# Side-chain replacements in an antibody Fv directed at YqiB

The target is YqiB, an uncharacterized protein from Escherichia coli O157:H7. The site is largely helical and rich in aromatic side chains, with contributions from neighboring loops and strands.

Target sequence: MKRYTPDFPEMMRLCEMNFSQLRRLLPRNDAPGETVSYQVANAQYRLTIVESTRYTTLVTIEQTAPAISYWSLPSMTVRLYHDAMVAEVCSSQQIFRFKARYDYPNKKLHQRDEKHQINQFLADWLRYCLAHGAMAIPVY

Starting Fv: VH: QITLKESGPTLVKPTQTLTLTCTVSGFSLTLYNVNWIRQPPGKALEWLGVIAYNGNTAYNAAFMSRLTITKDNSKNQVVLTMNNMDPVDTATYYCARLLYPFPSSGLGYWGQGTLVTVSS VL: DIQMTQSPSSLSASVGDRVTITCKASQDSGSYPAWYQQKPGKAPKLLIYDTSYRATGVPDRFSGSGYGTDFTFTISSLQPEDIATYFCQQWDGSPATFGQGTKLEIK

This is the structural model for those sequences.
Amino acid sequence: MKRYTPDFPEMMRLCEMNFSQLRRLLPRNDAPGETVSYQVANAQYRLTIVESTRYTTLVTIEQTAPAISYWSLPSMTVRLYHDAMVAEVCSSQQIFRFKARYDYPNKKLHQRDEKHQINQFLADWLRYCLAHGAMAIPVY
Amino acid sequence: QITLKESGPTLVKPTQTLTLTCTVSGFSLTLYNVNWIRQPPGKALEWLGVIAYNGNTAYNAAFMSRLTITKDNSKNQVVLTMNNMDPVDTATYYCARLLYPFPSSGLGYWGQGTLVTVSS
Amino acid sequence: DIQMTQSPSSLSASVGDRVTITCKASQDSGSYPAWYQQKPGKAPKLLIYDTSYRATGVPDRFSGSGYGTDFTFTISSLQPEDIATYFCQQWDGSPATFGQGTKLEIK
């Protein structure tokens, strides 16, 4: 059953695009624990399969180099939904702090805006990586 | 829609401290870095510093002794504090964000800028 | 810090002309410049990043190229609305450094 979301159609298109683009960067072997690393500009990133089921795949994205403190990116955990062909950011250390700050009278609206902002961040990351030919690097 | 807007005093006396606030919208300060740049009248742009998503900062060495950048993520505000102002510090001050979360992507989003005049 | 030396400092050209502006970095840092357009009383507008990529919505007549320490910005067919000052900028883990600017006028 395809679930209707009450959010804007723009949010749905964003999540569909993120699915399509992120799939291009995942390890070919999607078994839990599998990783792939990329060099993008002067930084390195590691994608790790955390869970893999028939219906969803859970991936973490984290920066591994360089560790220049003012240029690190927050880590992201992304769930891909295979039937719906969408990807969404599920959790991040930054999202937890962010979510706690947006609580109260408009909790429902703040949660949707926060989800849009973090999924837009993922889209910006993916767009840059793919435009600049992210180069897979060996991992031991 | 992503926006940045600078606010604060437009006139400061020499030796006083300048405090400018950059209010952002359309993106989260917990995800993106914010830069401060200034431009003296008729002169080139000068990068002042950056505050990162995690609160870490970096400053232009020429200014670091009197420059502090702070932020409040929940208020969507980034604050520039510059001590001991001098008439040569008269400039338009901008806050700006990278186009993508990569330094190589350039500063794609700028505030309109605010002119700060330092006069005795 | 990397110094960016931009030339010429001013330039006058006719509508339809090909315009070229150069920047030279003081050392090869492995990173590549961005190019900005600034009109009087306005904030800079990003045109080109990472040497040759156009920012969203930037017309095709604007392009960039280069490698090492020598970088070039080109307007293939100058339009009246291109009157502005153009800046290059380097950014690679170091403080951002801007070129002195090239003032472009149409004659």
């Amino acid at each position: 059953m395809k679930r209707y979301t009450p959010d804007f159609p723009e949010m749905m298109r964003l999540c569909e695009m993120n699915f399509s683009q992120l799939r291009r960067l995942l390890p070919r072997n999607d078994a839990p624990g599998e990783t792939v690393s990329y060099q993008v500009a002067n930084a390195q990133y590691r994608l790790t399969i955390v869970e893999s089921t028939r219906y969803t795949t859970l991936v973490t994205i984290e920066q591994t180099a360089p560790a220049i403190s003012y240029w690190s990116l927050p880590s992201m955990t992304v769930r891909l939904y295979h039937d719906a062909m969408v990807a969404e950011v599920c959790s991040s250390q930054q999202i937890f702090r962010f979510k706690a700050r947006y609580d109260y009278p408009n909790k429902k609206l703040h949660q949707r805006d926060e989800k849009h902002q973090i999924n837009q961040f993922l889209a910006d990351w993916l767009r840059y990586c793919l435009a600049h030919g992210a180069m897979a690097i060996p991992v031991y | 829609q992503i926006t940045l807007k600078e606010s604060g005093p437009t006139l400061v006396k020499p030796t006083q401290t300048l405090t400018l606030t950059c209010t952002v919208s359309g993106f989260s300060l917990t995800l993106y870095n914010v830069n401060w740049i200034r431009q003296p009248p008729g002169k080139a742009l000068e990068w002042l510093g950056v505050i990162a998503y995690n609160g870490n900062t970096a400053y232009n060495a020429a200014f670091m002794s009197r420059l502090t950048i702070t932020k409040d993520n929940s208020k969507n505000q980034v604050v520039l504090t510059m001590n001991n102002m001098d008439p040569v510090d008269t400039a338009t001050y901008y806050c700006a964000r990278l186009l993508y979360p990569f330094p190589s992507s350039g500063l794609g989003y700028w505030g309109q800028g605010t002119l700060v005049t330092v006069s005795s | 810090d990397i110094q960016m030396t931009q030339s010429p400092s001013s330039l006058s050209a006719s509508v339809g002309d090909r315009v070229t502006i150069t920047c030279k970095a003081s050392q090869d840092s492995g990173s590549y410049p961005a190019w900005y357009q600034q009109k009087p009383g306005k904030a800079p507008k990003l045109l080109i990043y990472d040497t040759s990529y156009r920012a969203t919505g930037v017309p095709d007549r604007f392009s960039g190229s280069g490698y090492g320490t020598d970088f070039t910005f080109t307007i293939s067919s100058l339009q009246p609305e291109d009157i502005a000052t153009y800046f290059c900028q380097q950014w690679d883990g170091s403080p951002a450094t801007f070129g002195q600017g090239t003032k472009l006028e149409i004659k």

All structures and effects on binding are computed estimates, and none has been tested experimentally. Heavy- and light-chain residues carry the prefixes H: and L:, target residues have no prefix, and numbering is sequential along each chain. Each step modifies the template, the best design so far, and is compared with it. Replacements are carried forward only where stated.

## Step 1: H:Y100N

H:Y100, in CDR-H3, lies against D124, R127 and Y128. Its replacement by asparagine is predicted to weaken binding greatly. The Fv can no longer be placed reliably on the target, probably because a short polar side chain cannot cover this helix face as a ring does.

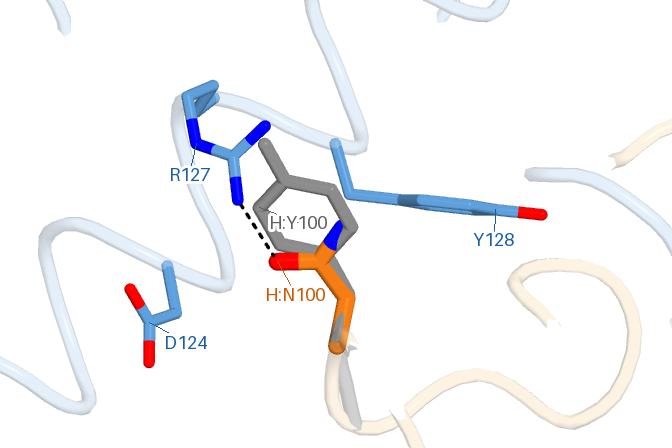
H:Y100N beside D124, R127 and Y128, with the old side chain gray, the new one orange and target residues blue. Throughout, dashed lines are the polar contacts of just the one model drawn; only those that persist from model to model count as bonds in the text.

## Step 2: L:Y49T and L:G93M

Framework residue L:Y49 rests on H132, and the backbone of L:G93, in CDR-L3, hydrogen-bonds to Y70. Predicted affinity decreases with the two replacements. Both new residues only graze their partners. Either the lost ring contact or the lost hydrogen bond could be responsible.

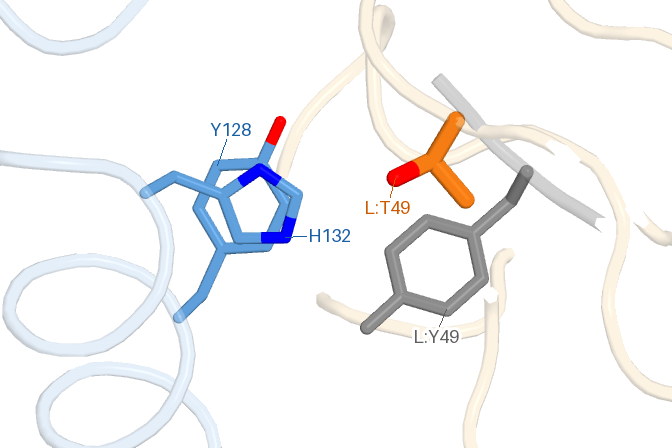
L:Y49T with Y128 and H132.

## Step 3: H:F102L

H:F102, in CDR-H3, sits among V40, Y45, W125 and Y128. Leucine is predicted to be harmless, though no improvement. It retains Y45 and Y128 while H:P101 takes up W125, which suggests that this position does not require a ring.

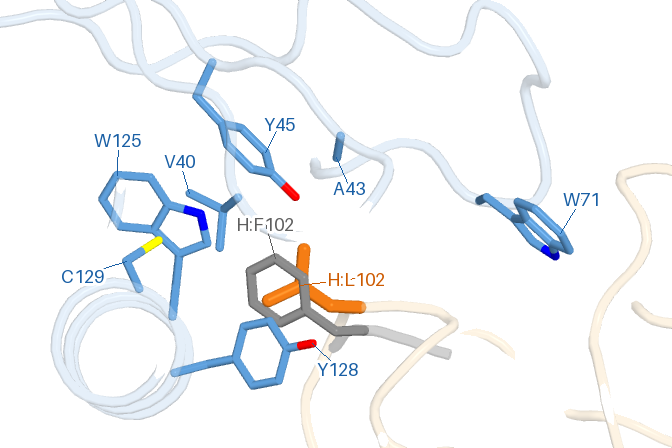
H:F102L among V40, Y45, W125 and Y128.

## Step 4: H:T30Y and H:F102V

H:T30, in CDR-H1, touches F98, and H:F102 occupies the hydrophobic cluster just described. Predicted affinity is essentially unchanged. Tyrosine adds Q94 and I95, whereas valine retains only Y128. The replacements may each be neutral, or their effects may cancel.

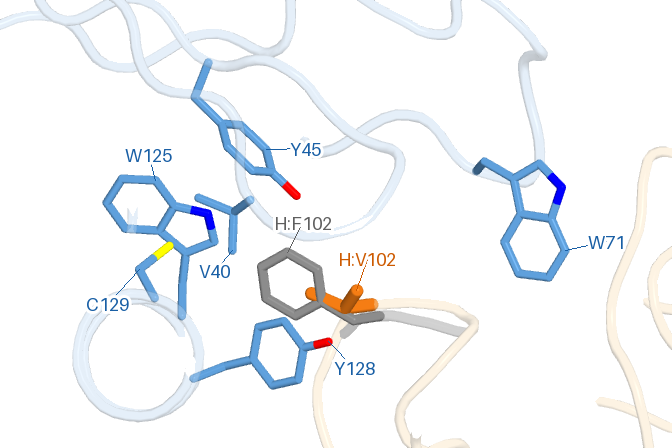
H:F102V near V40, Y45, W125 and Y128.

## Step 5: H:T30L and H:Y32E

In CDR-H1, H:T30 contacts F98, while H:Y32 lies on F121 and hydrogen-bonds to D124. The pair of replacements is predicted to destabilize the complex. Leucine keeps F98 and adds Y104. Glutamate still meets F121 but brings a negative charge close to D124, making repulsion a plausible cause.

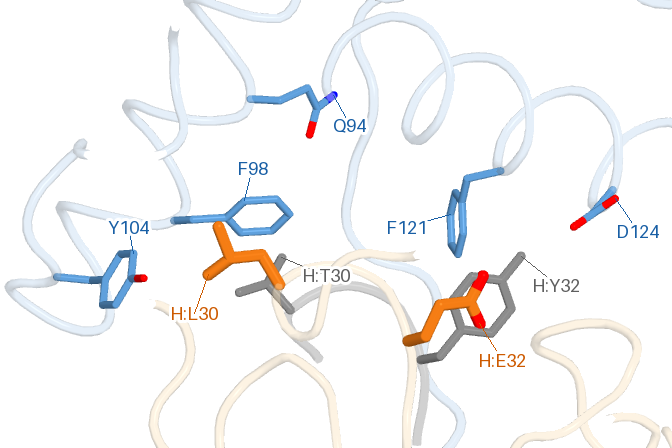
H:T30L and H:Y32E with F98, Y104, F121 and D124.

## Step 6: L:Y53R

L:Y53, in CDR-L2, rests against H132. Arginine is predicted to weaken binding. It contacts A131 and H132 and hydrogen-bonds to the A131 backbone, while L:Y49 shifts from H132 to Y128. These contacts do not readily explain the decline, although a rigid ring may suit the histidine better than a flexible cation.

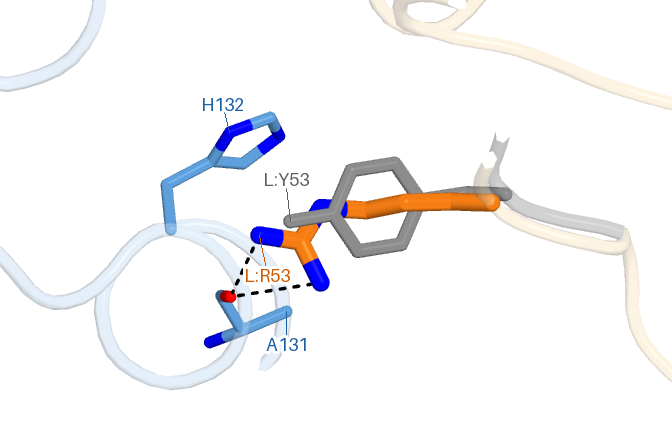
L:Y53R beside A131 and H132.

## Step 7: H:T30N and H:A52Y

H:T30 touches F98, and H:A52, in CDR-H2, sits against Y70. Predicted affinity decreases sharply, and no dependable bound arrangement emerges. A tyrosine may not fit where a methyl group meets Y70, but a contribution from H:T30N cannot be excluded.

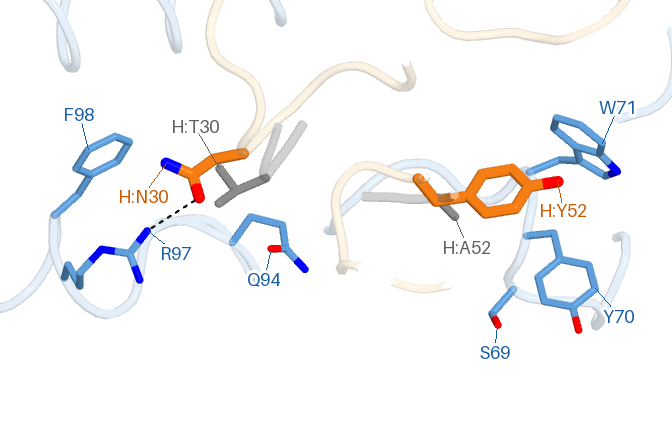
H:T30N and H:A52Y with Y70, W71 and F98.

## Step 8: H:Y53F and H:P103G

H:Y53, in CDR-H2, contacts S72, L73, P74 and Q94, and H:P103, in CDR-H3, lies on W71. The combination is predicted to be harmful. Phenylalanine keeps S72 and P74, while glycine only brushes W71 and nearby residues. Removing the proline ring may both cost packing and loosen the loop.

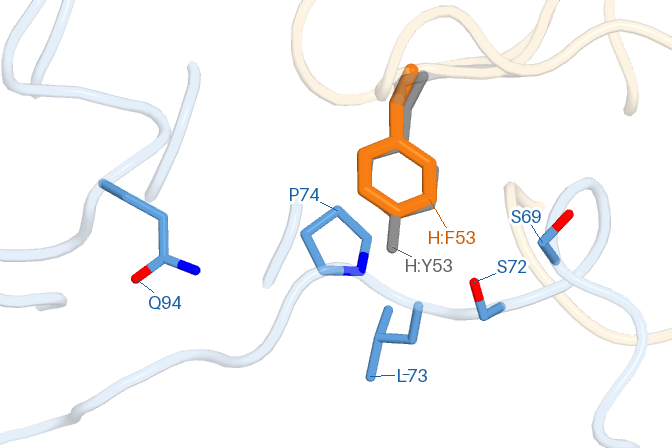
H:Y53F near S72, L73, P74 and Q94.

## Step 9: H:P101F and H:P103V

In CDR-H3, H:P101 meets L73 and F121, and H:P103 meets W71. Replacing both is predicted to destabilize the complex severely. The position of the Fv becomes too uncertain to assign contacts. The prolines may shape the loop, or the larger side chains may lack room.

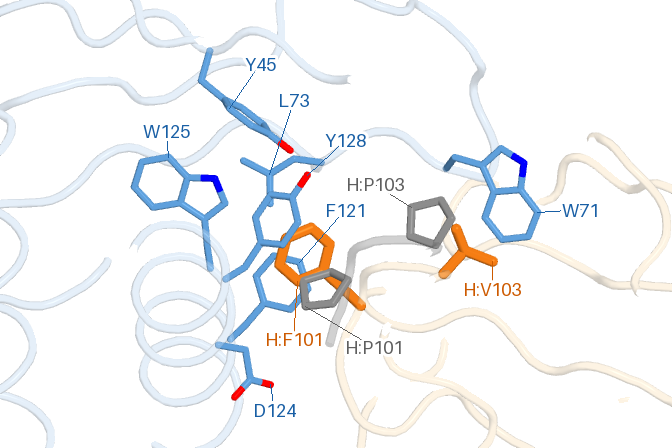
H:P101F and H:P103V among W71, L73, F121 and W125.

## Step 10: H:Y100F and H:F102S

H:Y100 covers D124, R127 and Y128, and H:F102 contacts V40, Y45, W125 and Y128. Together the replacements are predicted to strengthen binding, and both enter the template. Phenylalanine preserves the tyrosine's contacts, and serine hydrogen-bonds to Y128, which also gains a hydrogen bond with L:D50 and packing from L:Y49. Fuller engagement of Y128 may explain the gain, though neither replacement can be credited alone.

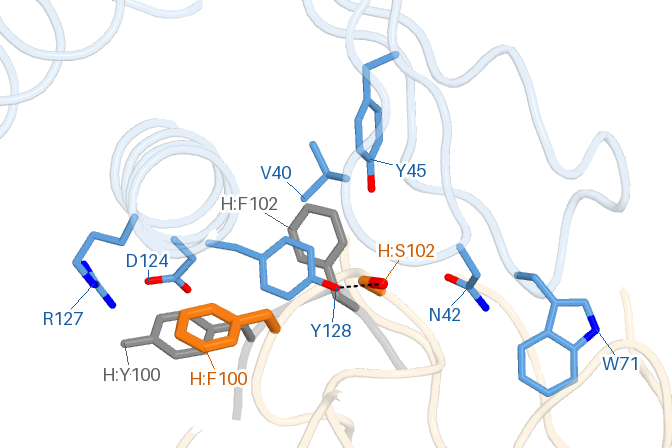
H:Y100F and H:F102S with Y45, D124, R127 and Y128.

## Step 11: H:Y53F and L:S94D

H:Y53 now rests on L73 and P74, and L:S94, in CDR-L3, scarcely reaches W71. Predicted affinity decreases. Phenylalanine keeps both partners and aspartate hydrogen-bonds to Y70, so the contacts offer no clear explanation. The cost of partly burying a charge is one possibility.

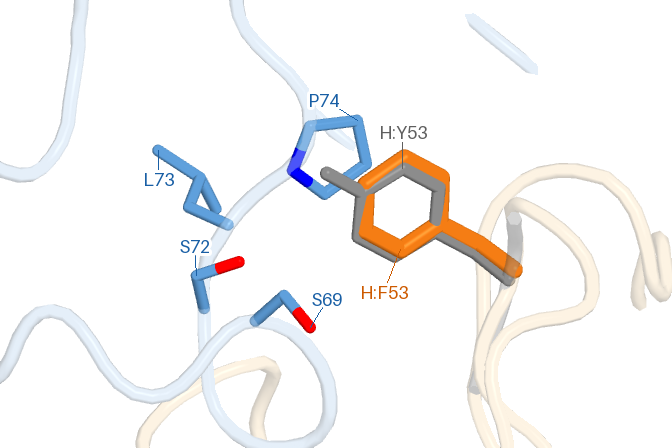
H:Y53F alongside S69, S72, L73 and P74.

## Step 12: H:T57Y and H:S102L

H:T57, in CDR-H2, has no consistent partner on the target, whereas H:S102 hydrogen-bonds to Y128. This pair is predicted to be very harmful. Tyrosine only skims Y70, and leucine contacts Y45, W125 and Y128 without the hydrogen bond. Since leucine is tolerated in step 3, so large a decline may also involve H:T57Y or the altered surroundings.

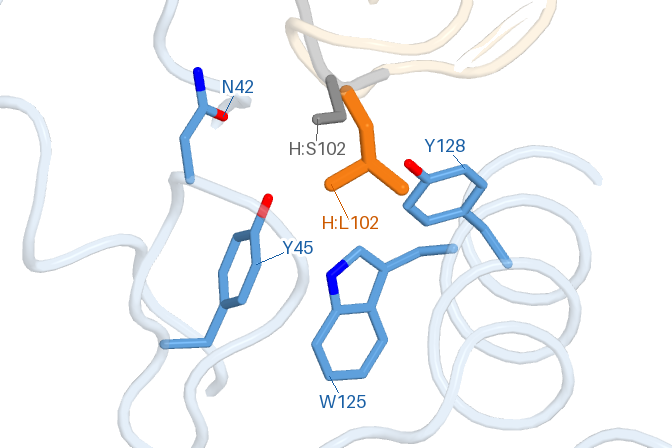
H:S102L with N42, Y45, W125 and Y128.

## Step 13: H:Y32W

H:Y32 lies on F121 and hydrogen-bonds to D124. Predicted affinity increases slightly with tryptophan, which joins the template. The F121 contact persists and the hydrogen bond disappears, so the broader ring may more than repay that loss.

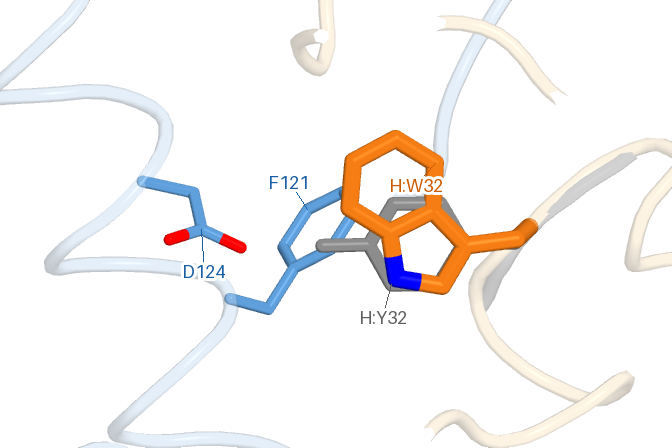
H:Y32W beside F121 and D124.

## Step 14: H:S102N and H:P103A

H:S102 hydrogen-bonds to Y128, and H:P103 now touches P66 and W71. The replacements are predicted to be harmless but bring no advantage. Asparagine hydrogen-bonds to Y45, Y128 and the V40 backbone, and alanine retains W71. Losses elsewhere, including a hydrogen bond between H:S104 and Y128, may offset the gains.

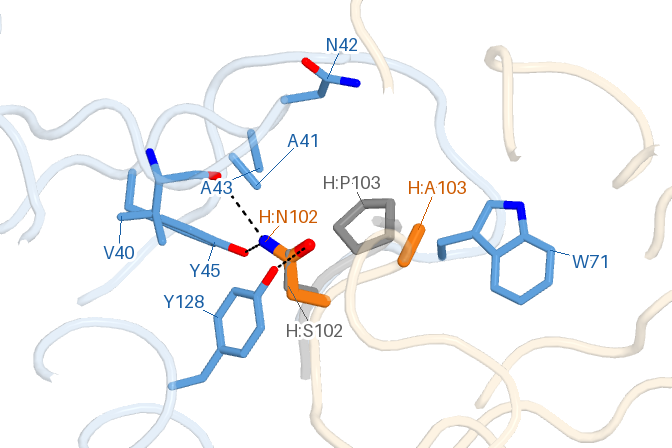
H:S102N and H:P103A among V40, Y45, W71 and Y128.

## Step 15: H:Y53F and H:A58G

In CDR-H2, H:Y53 contacts S72, L73 and P74, and H:A58 touches Y70. The pair is predicted to be slightly helpful and is carried forward. Phenylalanine keeps the same partners, while glycine nearly loses touch with Y70 and may give it room. The contacts show no obvious gain, but the result hints that the declines in steps 8 and 11 owe more to the replacements accompanying H:Y53F.

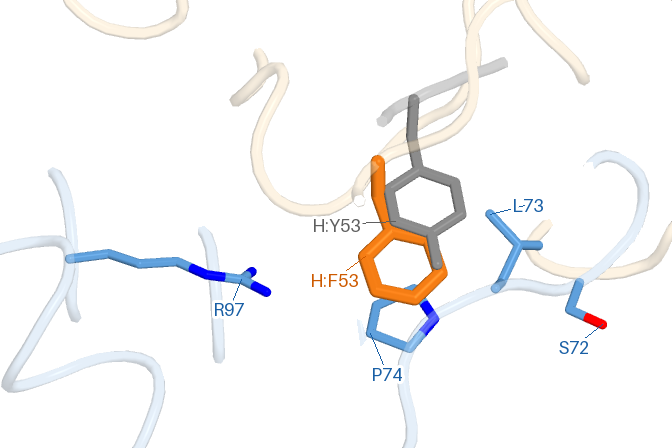
H:Y53F with S72, L73, P74 and R97.

## Step 16: H:W32Y

H:W32 rests on F121. Restoring tyrosine is predicted to weaken binding, so tryptophan stays. The hydrogen bond to D124 returns, but H:L31 loses Q117, H:F100 loses D124, and the H:P101 backbone loses its bond to Y45. Consistent with step 13, the larger ring seems more valuable here than the hydroxyl.

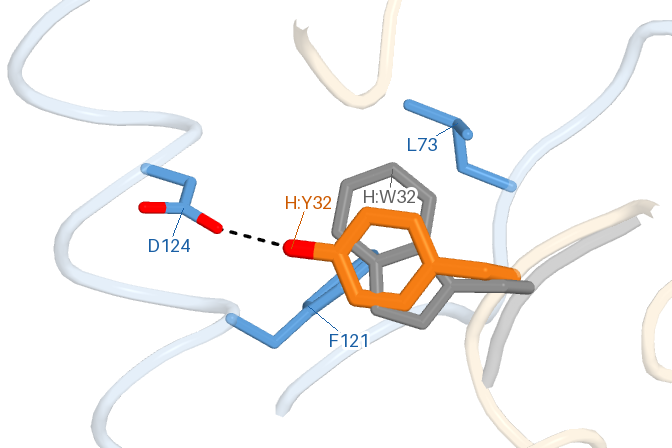
H:W32Y near L73, F121 and D124.

## The design with H:Y32W, H:Y53F, H:A58G, H:Y100F and H:F102S

The best design is the template from step 15. Its light chain is unchanged, its interface is modeled with confidence, and it is predicted to bind far more strongly than the starting Fv.

Final Fv: VH: QITLKESGPTLVKPTQTLTLTCTVSGFSLTLWNVNWIRQPPGKALEWLGVIAFNGNTGYNAAFMSRLTITKDNSKNQVVLTMNNMDPVDTATYYCARLLFPSPSSGLGYWGQGTLVTVSS VL: DIQMTQSPSSLSASVGDRVTITCKASQDSGSYPAWYQQKPGKAPKLLIYDTSYRATGVPDRFSGSGYGTDFTFTISSLQPEDIATYFCQQWDGSPATFGQGTKLEIK

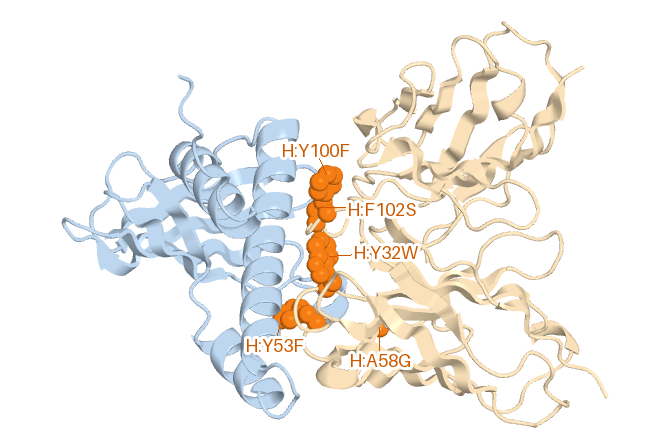
The whole final complex, with the target pale blue, the Fv pale orange and side chains that differ from the start as orange spheres.

## What the predictions favor against YqiB

The predictions favor rings against the helix bearing F121, D124 and Y128: tryptophan at H:32, an aromatic residue at H:100 and proline at H:101, with H:L31 packing alongside. H:102 needs little bulk, and a small polar side chain that hydrogen-bonds to Y128 does well in company with H:F100. On the light chain, tyrosines at L:49 and L:53 cover Y128 and H132, and L:D50 hydrogen-bonds to both.

Along the stretch from Y70 to P74, the favored design has small residues at H:52 and H:58, a ring at H:53, and proline at H:103 against W71, where alanine also appears acceptable.

The predictions disfavor asparagine at H:100 and arginine at L:53. With less certainty, because the evidence comes from paired replacements, they also argue against acidic residues at H:32 or L:94, bulky ones at H:52, H:57, H:101 or L:93, loss of the ring at L:49, and glycine at H:103. An added hydrogen bond does not by itself assure higher predicted affinity at this site.